# A nanobody against a bacterial DUF4145 domain-containing protein

The starting design was a 116-residue nanobody set against a bacterial DUF4145 domain-containing protein. All structures and binding effects described here were computed, and none was measured in a laboratory.

Target sequence: MKLHLLVEEQVRAYVDERLASPSALEAAKLECHQAICLAEALCSDDIHENVWEAARKLNSLRNHIAHRLEPKGVVDRMDHISTLIGLPLATLKDQEKTQEQNAADNLSFAVSMLYNEVALYVRRRPAQVVSLVPPSGDA

Starting nanobody: EVQLVESGGGQVETGGSLRLSCQASGSISSQSLLAWFRQRPGKEREFVATILTFSGDLTYGSSVKGRFTISRDNAKSTVYLQMNSLKPEDTAVYYCYAVRVRSGSWGQGTQVTVSS

The two are predicted to dock like this:
């Protein structure tokens, strides 16, 4: 699953849109965890705190899986993220799927929702209505 | 939170069709996920269909794929479930669901009964 990379890209874009010189951070080589924390620290938008917590848990889950030969508790970690986002896990269960398949599908829904929440505000345009130049860009 | 009211349920013979509607009290375009669930007699509530509102991606439960279609009309704040080729095992209370982040909202349900 590559969805965590899409979320990380949106989190980093969210930060960049709120900095005077975002290229200055490239040399710092911020890790994903740090980028999420910075995004939350910069946030003045109506984004629920569970969005940032879920993003950190998703990054932690990725690291847990990547650094272990036999990672334990993966289903529980996936379900926790999905619950943070508000998915009704018991009612989403597909009886023709394994517990692991259901957890992965639910996580895919949760990560798509997480992506959407951040991406909505990354596309926020500058306040160009006071500009001398008419808006020509996309959100 | 948004309030949801389902309608369009009823009795239909095997092989028939029904279209369920779910009227929302507010904008459905501001939700992240819209869905239909059902509860068959003696069973737990189960997934039927979803729309991820941002991408428009649709997902269906394996037992209804190819027969049911979820859709929406943002202007009317309404979610639909078109149910074709109905079978007796589709007999259930059908629930509409919407969530942004945190907790979701459920409708009260509409009964669908499919006779042999």
């Amino acid at each position: 699953m590559k969805l965590h990379l899409l979320v990380e890209e949106q989190v980093r874009a969210y930060v960049d849109e709120r900095l005077a010189s975002p290229s200055a951070l490239e040399a710092a080589k911020l890790e994903c965890h740090q980028a999420i924390c910075l995004a939350e620290a910069l946030c003045s938008d109506d984004i629920h705190e569970n969005v940032w917590e879920a993003a950190r848990k998703l990054n932690s889950l990725r690291n847990h899986i990547a650094h272990r030969l036999e990672p334990k508790g993966v289903v529980d970690r996936m379900d926790h993220i999905s619950t943070l986002i508000g998915l009704p896990l018991a009612t989403l269960k597909d009886q023709e799927k394994t517990q692991e398949q259901n957890a992965a599908d639910n996580l895919s829904f949760a990560v798509s929702m997480l992506y959407n929440e951040v991406a909505l505000y990354v596309r926020r345009r500058p306040a160009q209505v006071v500009s001398l130049v008419p808006p020509s860009g996309d959100a | 939170e948004v309030q949801l009211v389902e309608s369009g349920g009823g009795q239909v013979e095997t092989g028939g069709s029904l279209r369920l509607s779910c009227q929302a009290s507010g904008s459905i375009s501001s939700q992240s996920l819209l869905a239909w669930f059902r509860q068959r007699p003696g069973k737990e509530r189960e997934f039927v269909a979803t729309i991820l509102t941002f991408s428009g991606d649709l997902t269906y439960g394996s037992s209804v794929k190819g027969r049911f279609t979820i859709s929406r009309d943002n202007a009317k704040s309404t979610v639909y479930l078109q149910m074709n080729s109905l079978k007796p095992e589709d007999t259930a209370v059908y629930y509409c669901y919407a969530v942004r982040v945190r907790s979701g909202s459920w409708g009260q349900g509409t009964q669908v009964t499919v006779s042999s």

Numbering runs sequentially along each chain, without an antibody scheme. Mutations were always in the binder, and each mutant was made from and compared with the working design, the best one so far.

The nanobody lay across the target helix that carries F109, S112, M113, N116 and E117. From CDR1, S32 and L33 touched M113, and L33 also reached F109. From CDR2, L52 and T59 met F109, while F54 rested against Y115 and N116. In CDR3, R100 formed a salt bridge with E117, and V101 sat among the target's V51, I85 and E117. The binder's framework residues F37, R45, F47 and W106 covered the target's stretch from P88 to L92.

## CDR1 and CDR3 around the target's M113

Under S32->A, predicted affinity for the target held steady. Serine had touched the target's M113, and alanine, lacking the hydroxyl, touched both M113 and N116. Elsewhere the binder's R102 gained a hydrogen bond to the backbone of T83, but L33 and F47 lost contacts. The working design stayed as it was.

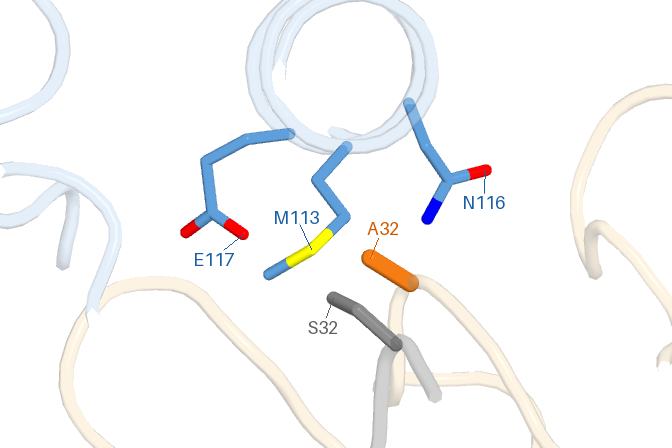
S32->A beside the target's M113, N116 and E117, with the old side chain gray, the new one orange and target residues blue. Dashes in these pictures mark polar contacts in a single prediction; the discussion ignores those that don't recur across predictions.

In CDR3, V99->R did not appreciably alter the computed affinity. Like valine, arginine touched the target's M113, and its longer, polar side chain also reached G86, hydrogen-bonding to the backbone. However, the binder's Y97 lost its own bond to G86, so the exchange may have been an even trade. The mutation was set aside.

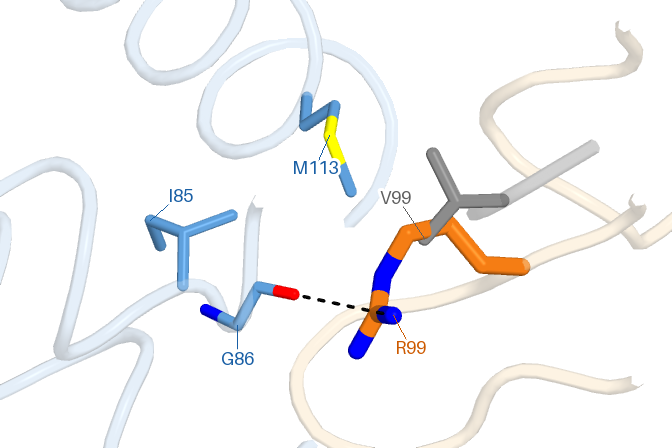
V99->R with the target's I85, G86 and M113.

The Y97->N, R102->H mutant was predicted to bind about as strongly as the working design. Asparagine lost the tyrosine's hold on the target's G86 and P88. Histidine stayed against H48 but gave up the backbone bond to I85. The binder shifted, bringing its F47 and T50 onto F109, which perhaps compensated. Neither mutation was kept.

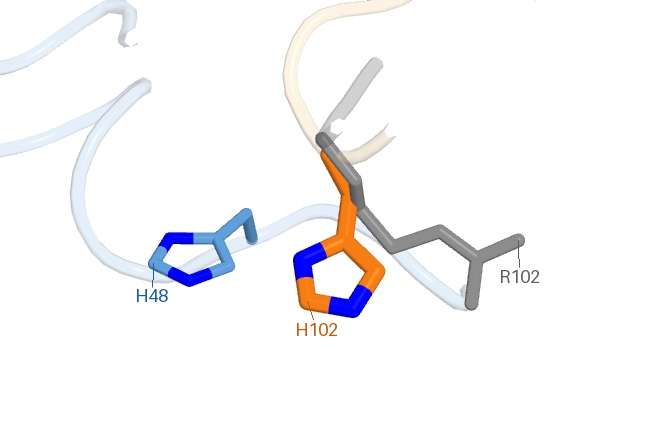
R102->H near the target's H48, with the old binder laid onto the new pose.

For S32->A and V99->R together, the prediction in brief was: far better. The pose moved, and A32 now made a backbone hydrogen bond to the target's S112 while touching M113 and N116. R99 lay against M113, as valine had. The binder's S30 gained a backbone bond to N116, T50 reached F109 and L52 reached S108. Neither mutation had helped alone, so the pair apparently allowed a closer seating along the helix. This became the working design.

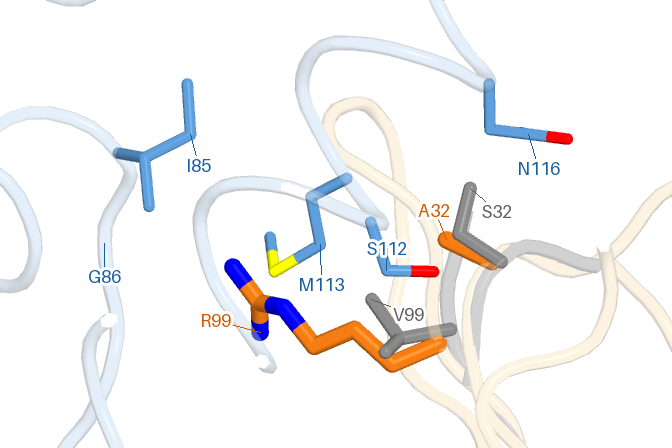
S32->A and V99->R with the target's I85, G86, S112, M113 and N116, the old binder laid onto the new pose.

## CDR1 and CDR2 along the helix

Set against the working design, the A32->L, L52->N mutant was predicted to bind far more weakly. No reliable placement emerged, leaving no new contacts to read. Leucine may have crowded the spot where alanine met the target's S112, M113 and N116, and polar asparagine may have been a poor partner for F109. The two effects could not be separated, and both mutations were dropped.

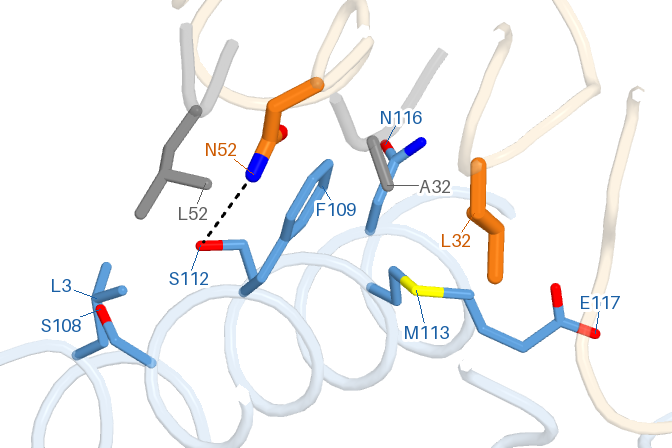
A32->L and L52->N with the target's L3, S108, F109, S112, M113, N116 and E117.

Under L52->F, modelled affinity stayed about level. Leucine had covered the target's S108, F109 and S112; the larger ring left S108 and extended to M113 and N116. The pose shifted, giving the binder's F54 new contacts but breaking the backbone bonds from S30 and A32. The site seemed to accept a bigger hydrophobic group at no net gain, and leucine stayed.

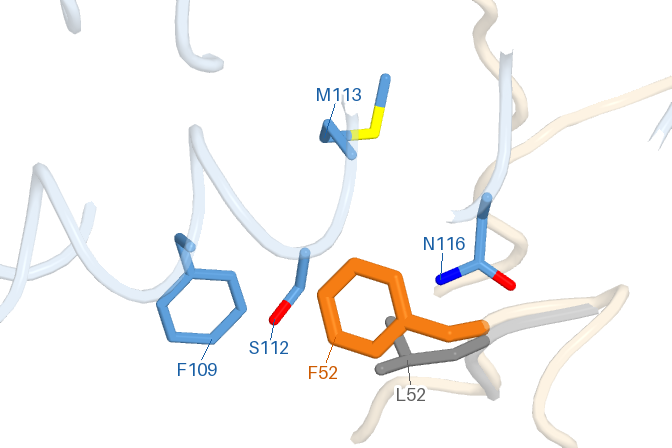
L52->F with the target's F109, S112, M113 and N116, the old binder laid onto the new pose.

Within CDR1, S30->I decreased the predicted affinity. Serine's backbone had bonded to the target's N116, whereas isoleucine found no lasting contact. The binder shifted, and A32 lost its bond to S112. Because these were backbone bonds, the branched side chain probably acted indirectly, by changing how the loop sat. S30 was retained.

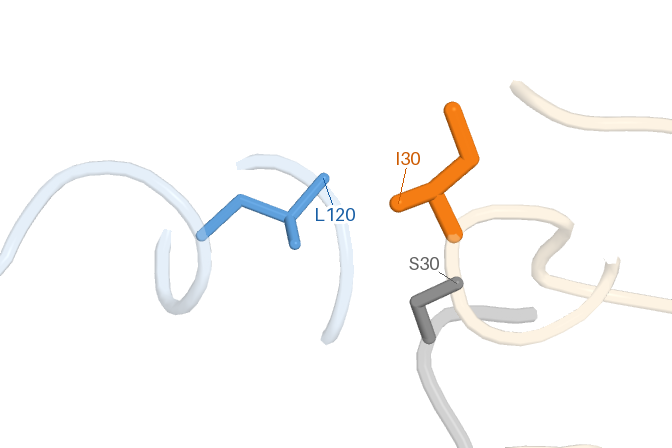
S30->I near the target's L120.

## Polar and nonpolar surfaces across the CDRs

The R102->F mutant probably bound less strongly, according to the prediction. In the working design, arginine formed salt bridges with the target's D46 and E117 and bonded to the backbone of D46. Phenylalanine instead lay against H48, N50, L84, I85 and G86, with a backbone bond to I85, while the binder's T50 and T59 lost F109. The broader contact apparently did not repay those losses, and arginine stayed.

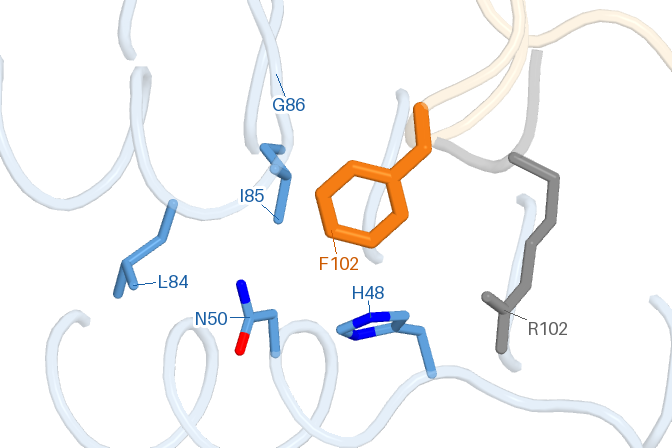
R102->F with the target's H48, N50, L84, I85 and G86, the old binder laid onto the new pose.

The computed verdict on T50->N with T53->N was: far worse. The binder's T50 had rested on the target's F109, and T53 had only grazed S112. The mutant had no dependable pose. Trading threonine's methyl group for an amide may have spoiled the contact with F109, or either change may have disturbed CDR2. Neither was carried forward.

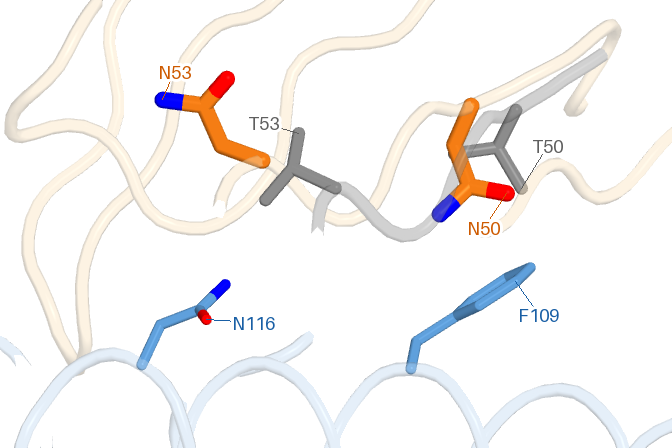
T50->N and T53->N with the target's F109 and N116.

Between the L33->F mutant and the working design, the mutant was predicted to bind far more tightly. Leucine had touched only the target's M113. Phenylalanine kept that contact and added L87 and F109, with no changes noted elsewhere. The ring plausibly filled a hydrophobic space that leucine could not span. L33->F joined S32->A and V99->R in the working design.

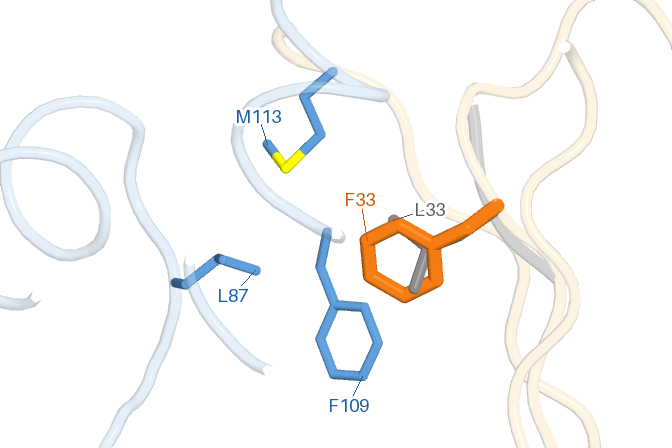
L33->F with the target's L87, F109 and M113.

## CDR1 beside the target's N116

Under A32->T, predicted affinity fell sharply. Threonine still touched the target's N116 but lost alanine's contact with M113 and its backbone bond to S112. The binder's S30 also lost its bond to N116. Serine had been about equal to alanine in the starting design, so the likelier problem was threonine's branched bulk, not its hydroxyl. A32 remained.

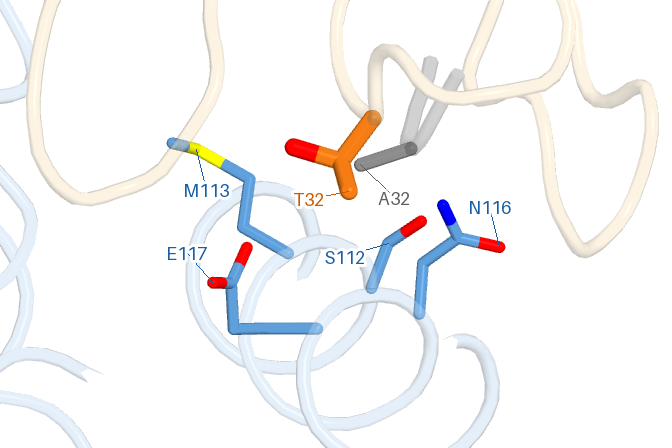
A32->T with the target's S112, M113, N116 and E117.

At the neighboring position, Q31->Y lowered the computed affinity. Glutamine and tyrosine both merely brushed the target's N116, and the binder's A32 and V101 even gained contacts, with S112 and H48 respectively. The contacts did not explain the decline. The mutation was discarded.

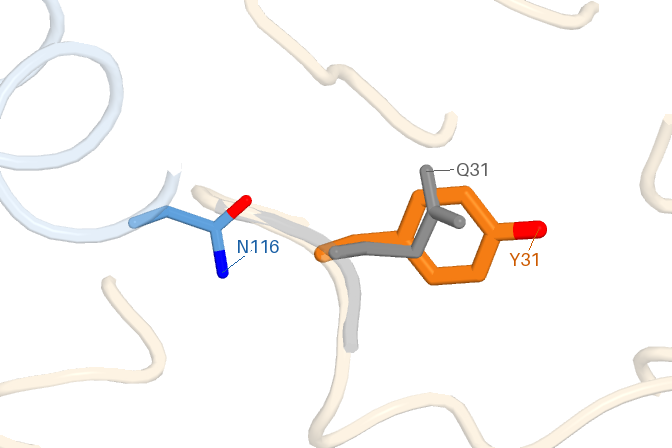
Q31->Y near the target's N116.

## CDR3 and CDR2 on either side of the helix

The R99->Y, V101->L mutant was expected to bind much less strongly, and it could not be placed with confidence. In the working design, R99 bonded to the backbone of the target's G86 and touched M113, while V101 fitted among V51, I85, M113 and E117. A rigid ring and a longer aliphatic side chain may have overfilled this region, though neither was tested alone. Both were dropped.

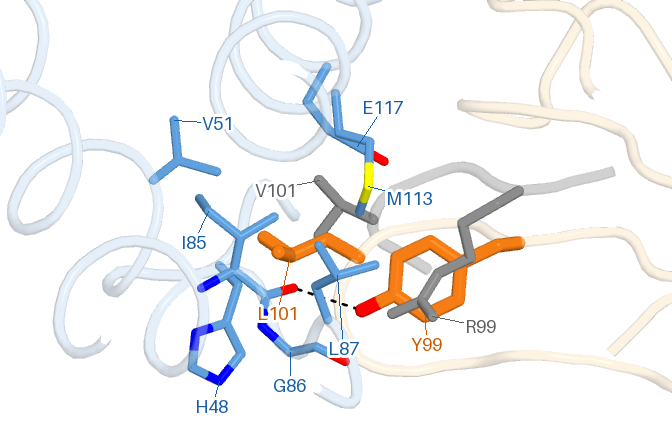
R99->Y and V101->L with the target's H48, V51, I85, G86, L87, M113 and E117.

Summed up, L52->G with V101->I was far worse in the prediction. Glycine, with no side chain, lost leucine's contacts with the target's S108, F109 and S112. Isoleucine kept most of valine's partners but exchanged M113 for H48. The binder's A32 and R102 lost their hydrogen bonds to S112 and D46. Uncovering F109 was a plausible cost, but the share of each mutation was unknown, and neither was kept.

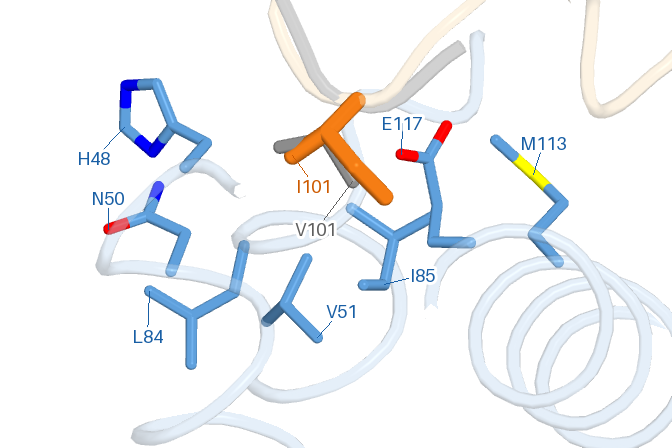
V101->I with the target's H48, N50, V51, L84, I85, M113 and E117, the old binder laid onto the new pose.

The R100->K mutant and the working design were predicted to bind about equally. Arginine had formed a salt bridge with the target's E117; lysine kept the positive charge but only skimmed M113 and N116. That particular bridge therefore seemed to contribute little. The working design kept arginine.

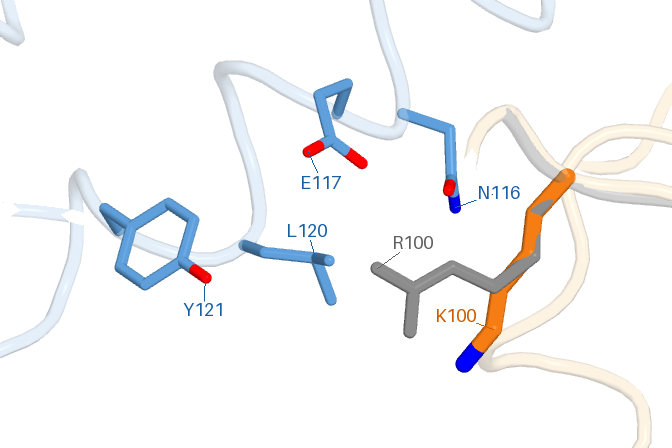
R100->K with the target's N116, E117, L120 and Y121.

Under S29->L and F54->D, modelled affinity dropped steeply, and no trustworthy pose was found. The binder's S29 had scarcely reached the target's N116, whereas F54 had nestled against L3, L6, S112 and Y115. Putting a carboxylate on that largely hydrophobic patch was the more obvious suspect, although leucine could also have disturbed CDR1. Both mutations were discarded.

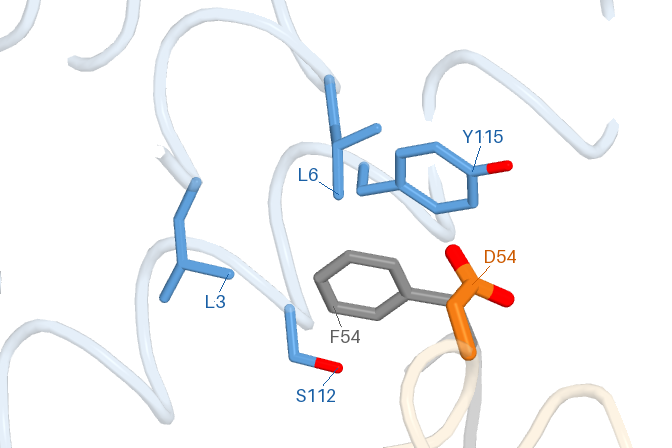
F54->D with the target's L3, L6, S112 and Y115, the mutant laid onto the earlier design's pose.

Within the binder, A32->G together with V101->I decreased the predicted affinity. Glycine preserved the backbone bond to the target's S112 but, lacking a methyl group, lost M113 and N116. Isoleucine again exchanged M113 for H48, and the binder's R102 again lost its bond to D46. Thinner coverage of M113 could have been responsible, but neither mutation could be blamed individually. Neither was kept.

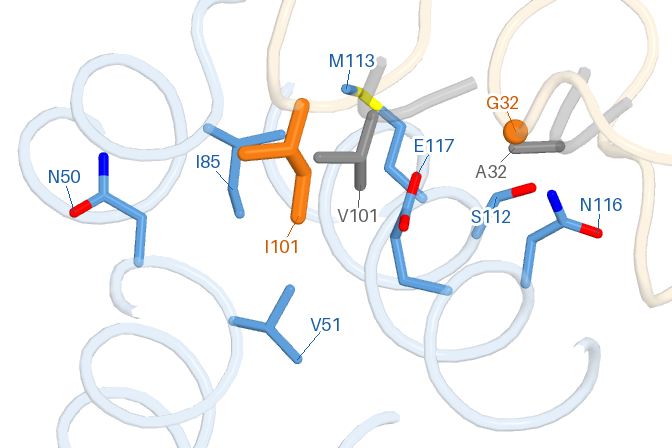
A32->G and V101->I with the target's N50, V51, I85, S112, M113, N116 and E117.

## The whole interface

The best design overall carried S32->A, L33->F and V99->R. It was predicted to bind far better than the starting design, with a confidently modelled interface.

Final nanobody: EVQLVESGGGQVETGGSLRLSCQASGSISSQAFLAWFRQRPGKEREFVATILTFSGDLTYGSSVKGRFTISRDNAKSTVYLQMNSLKPEDTAVYYCYARRVRSGSWGQGTQVTVSS

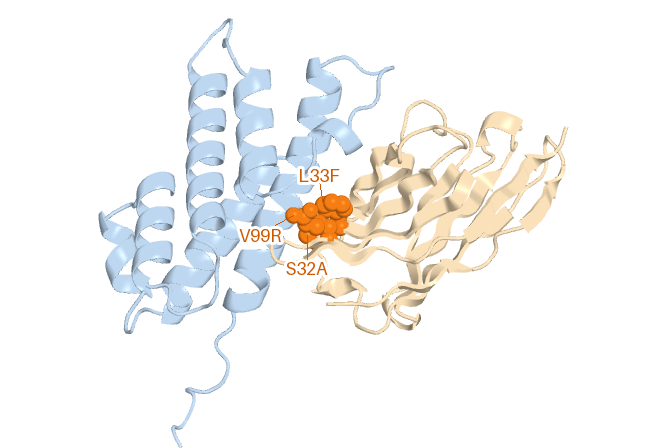
The final complex, with the target pale blue, the binder pale orange and the side chains that differ from the start shown as orange spheres.

The predictions favored hydrophobic coverage of the target's F109 and M113. The clearest single gain came from an aromatic ring at binder position 33, which spanned both and reached L87. Position 52 accepted leucine or phenylalanine, with T50 and T59 also lying against F109. The binder's F54 covered the patch formed by L3, L6 and Y115, and its framework F37 and F47 covered L92.

Beside the target's S112 and N116, the predictions favored small residues, S30 and A32, whose backbones could bond to the helix. Alanine paid off in combination with R99, which in the final design reached the backbone of G86. Elsewhere in CDR3, the favored design had compact valine at 101 and arginine at 102, facing the target's acidic D46, while position 100 took either arginine or lysine.

The predictions argued against branched side chains at 30 and 32, tyrosine at 31 and phenylalanine at 102. They also disfavored, on the weaker evidence of paired mutations, enlarging V101, removing the side chain at 32 or 52, and placing amides or an acid where CDR2 met the target's hydrophobic surface.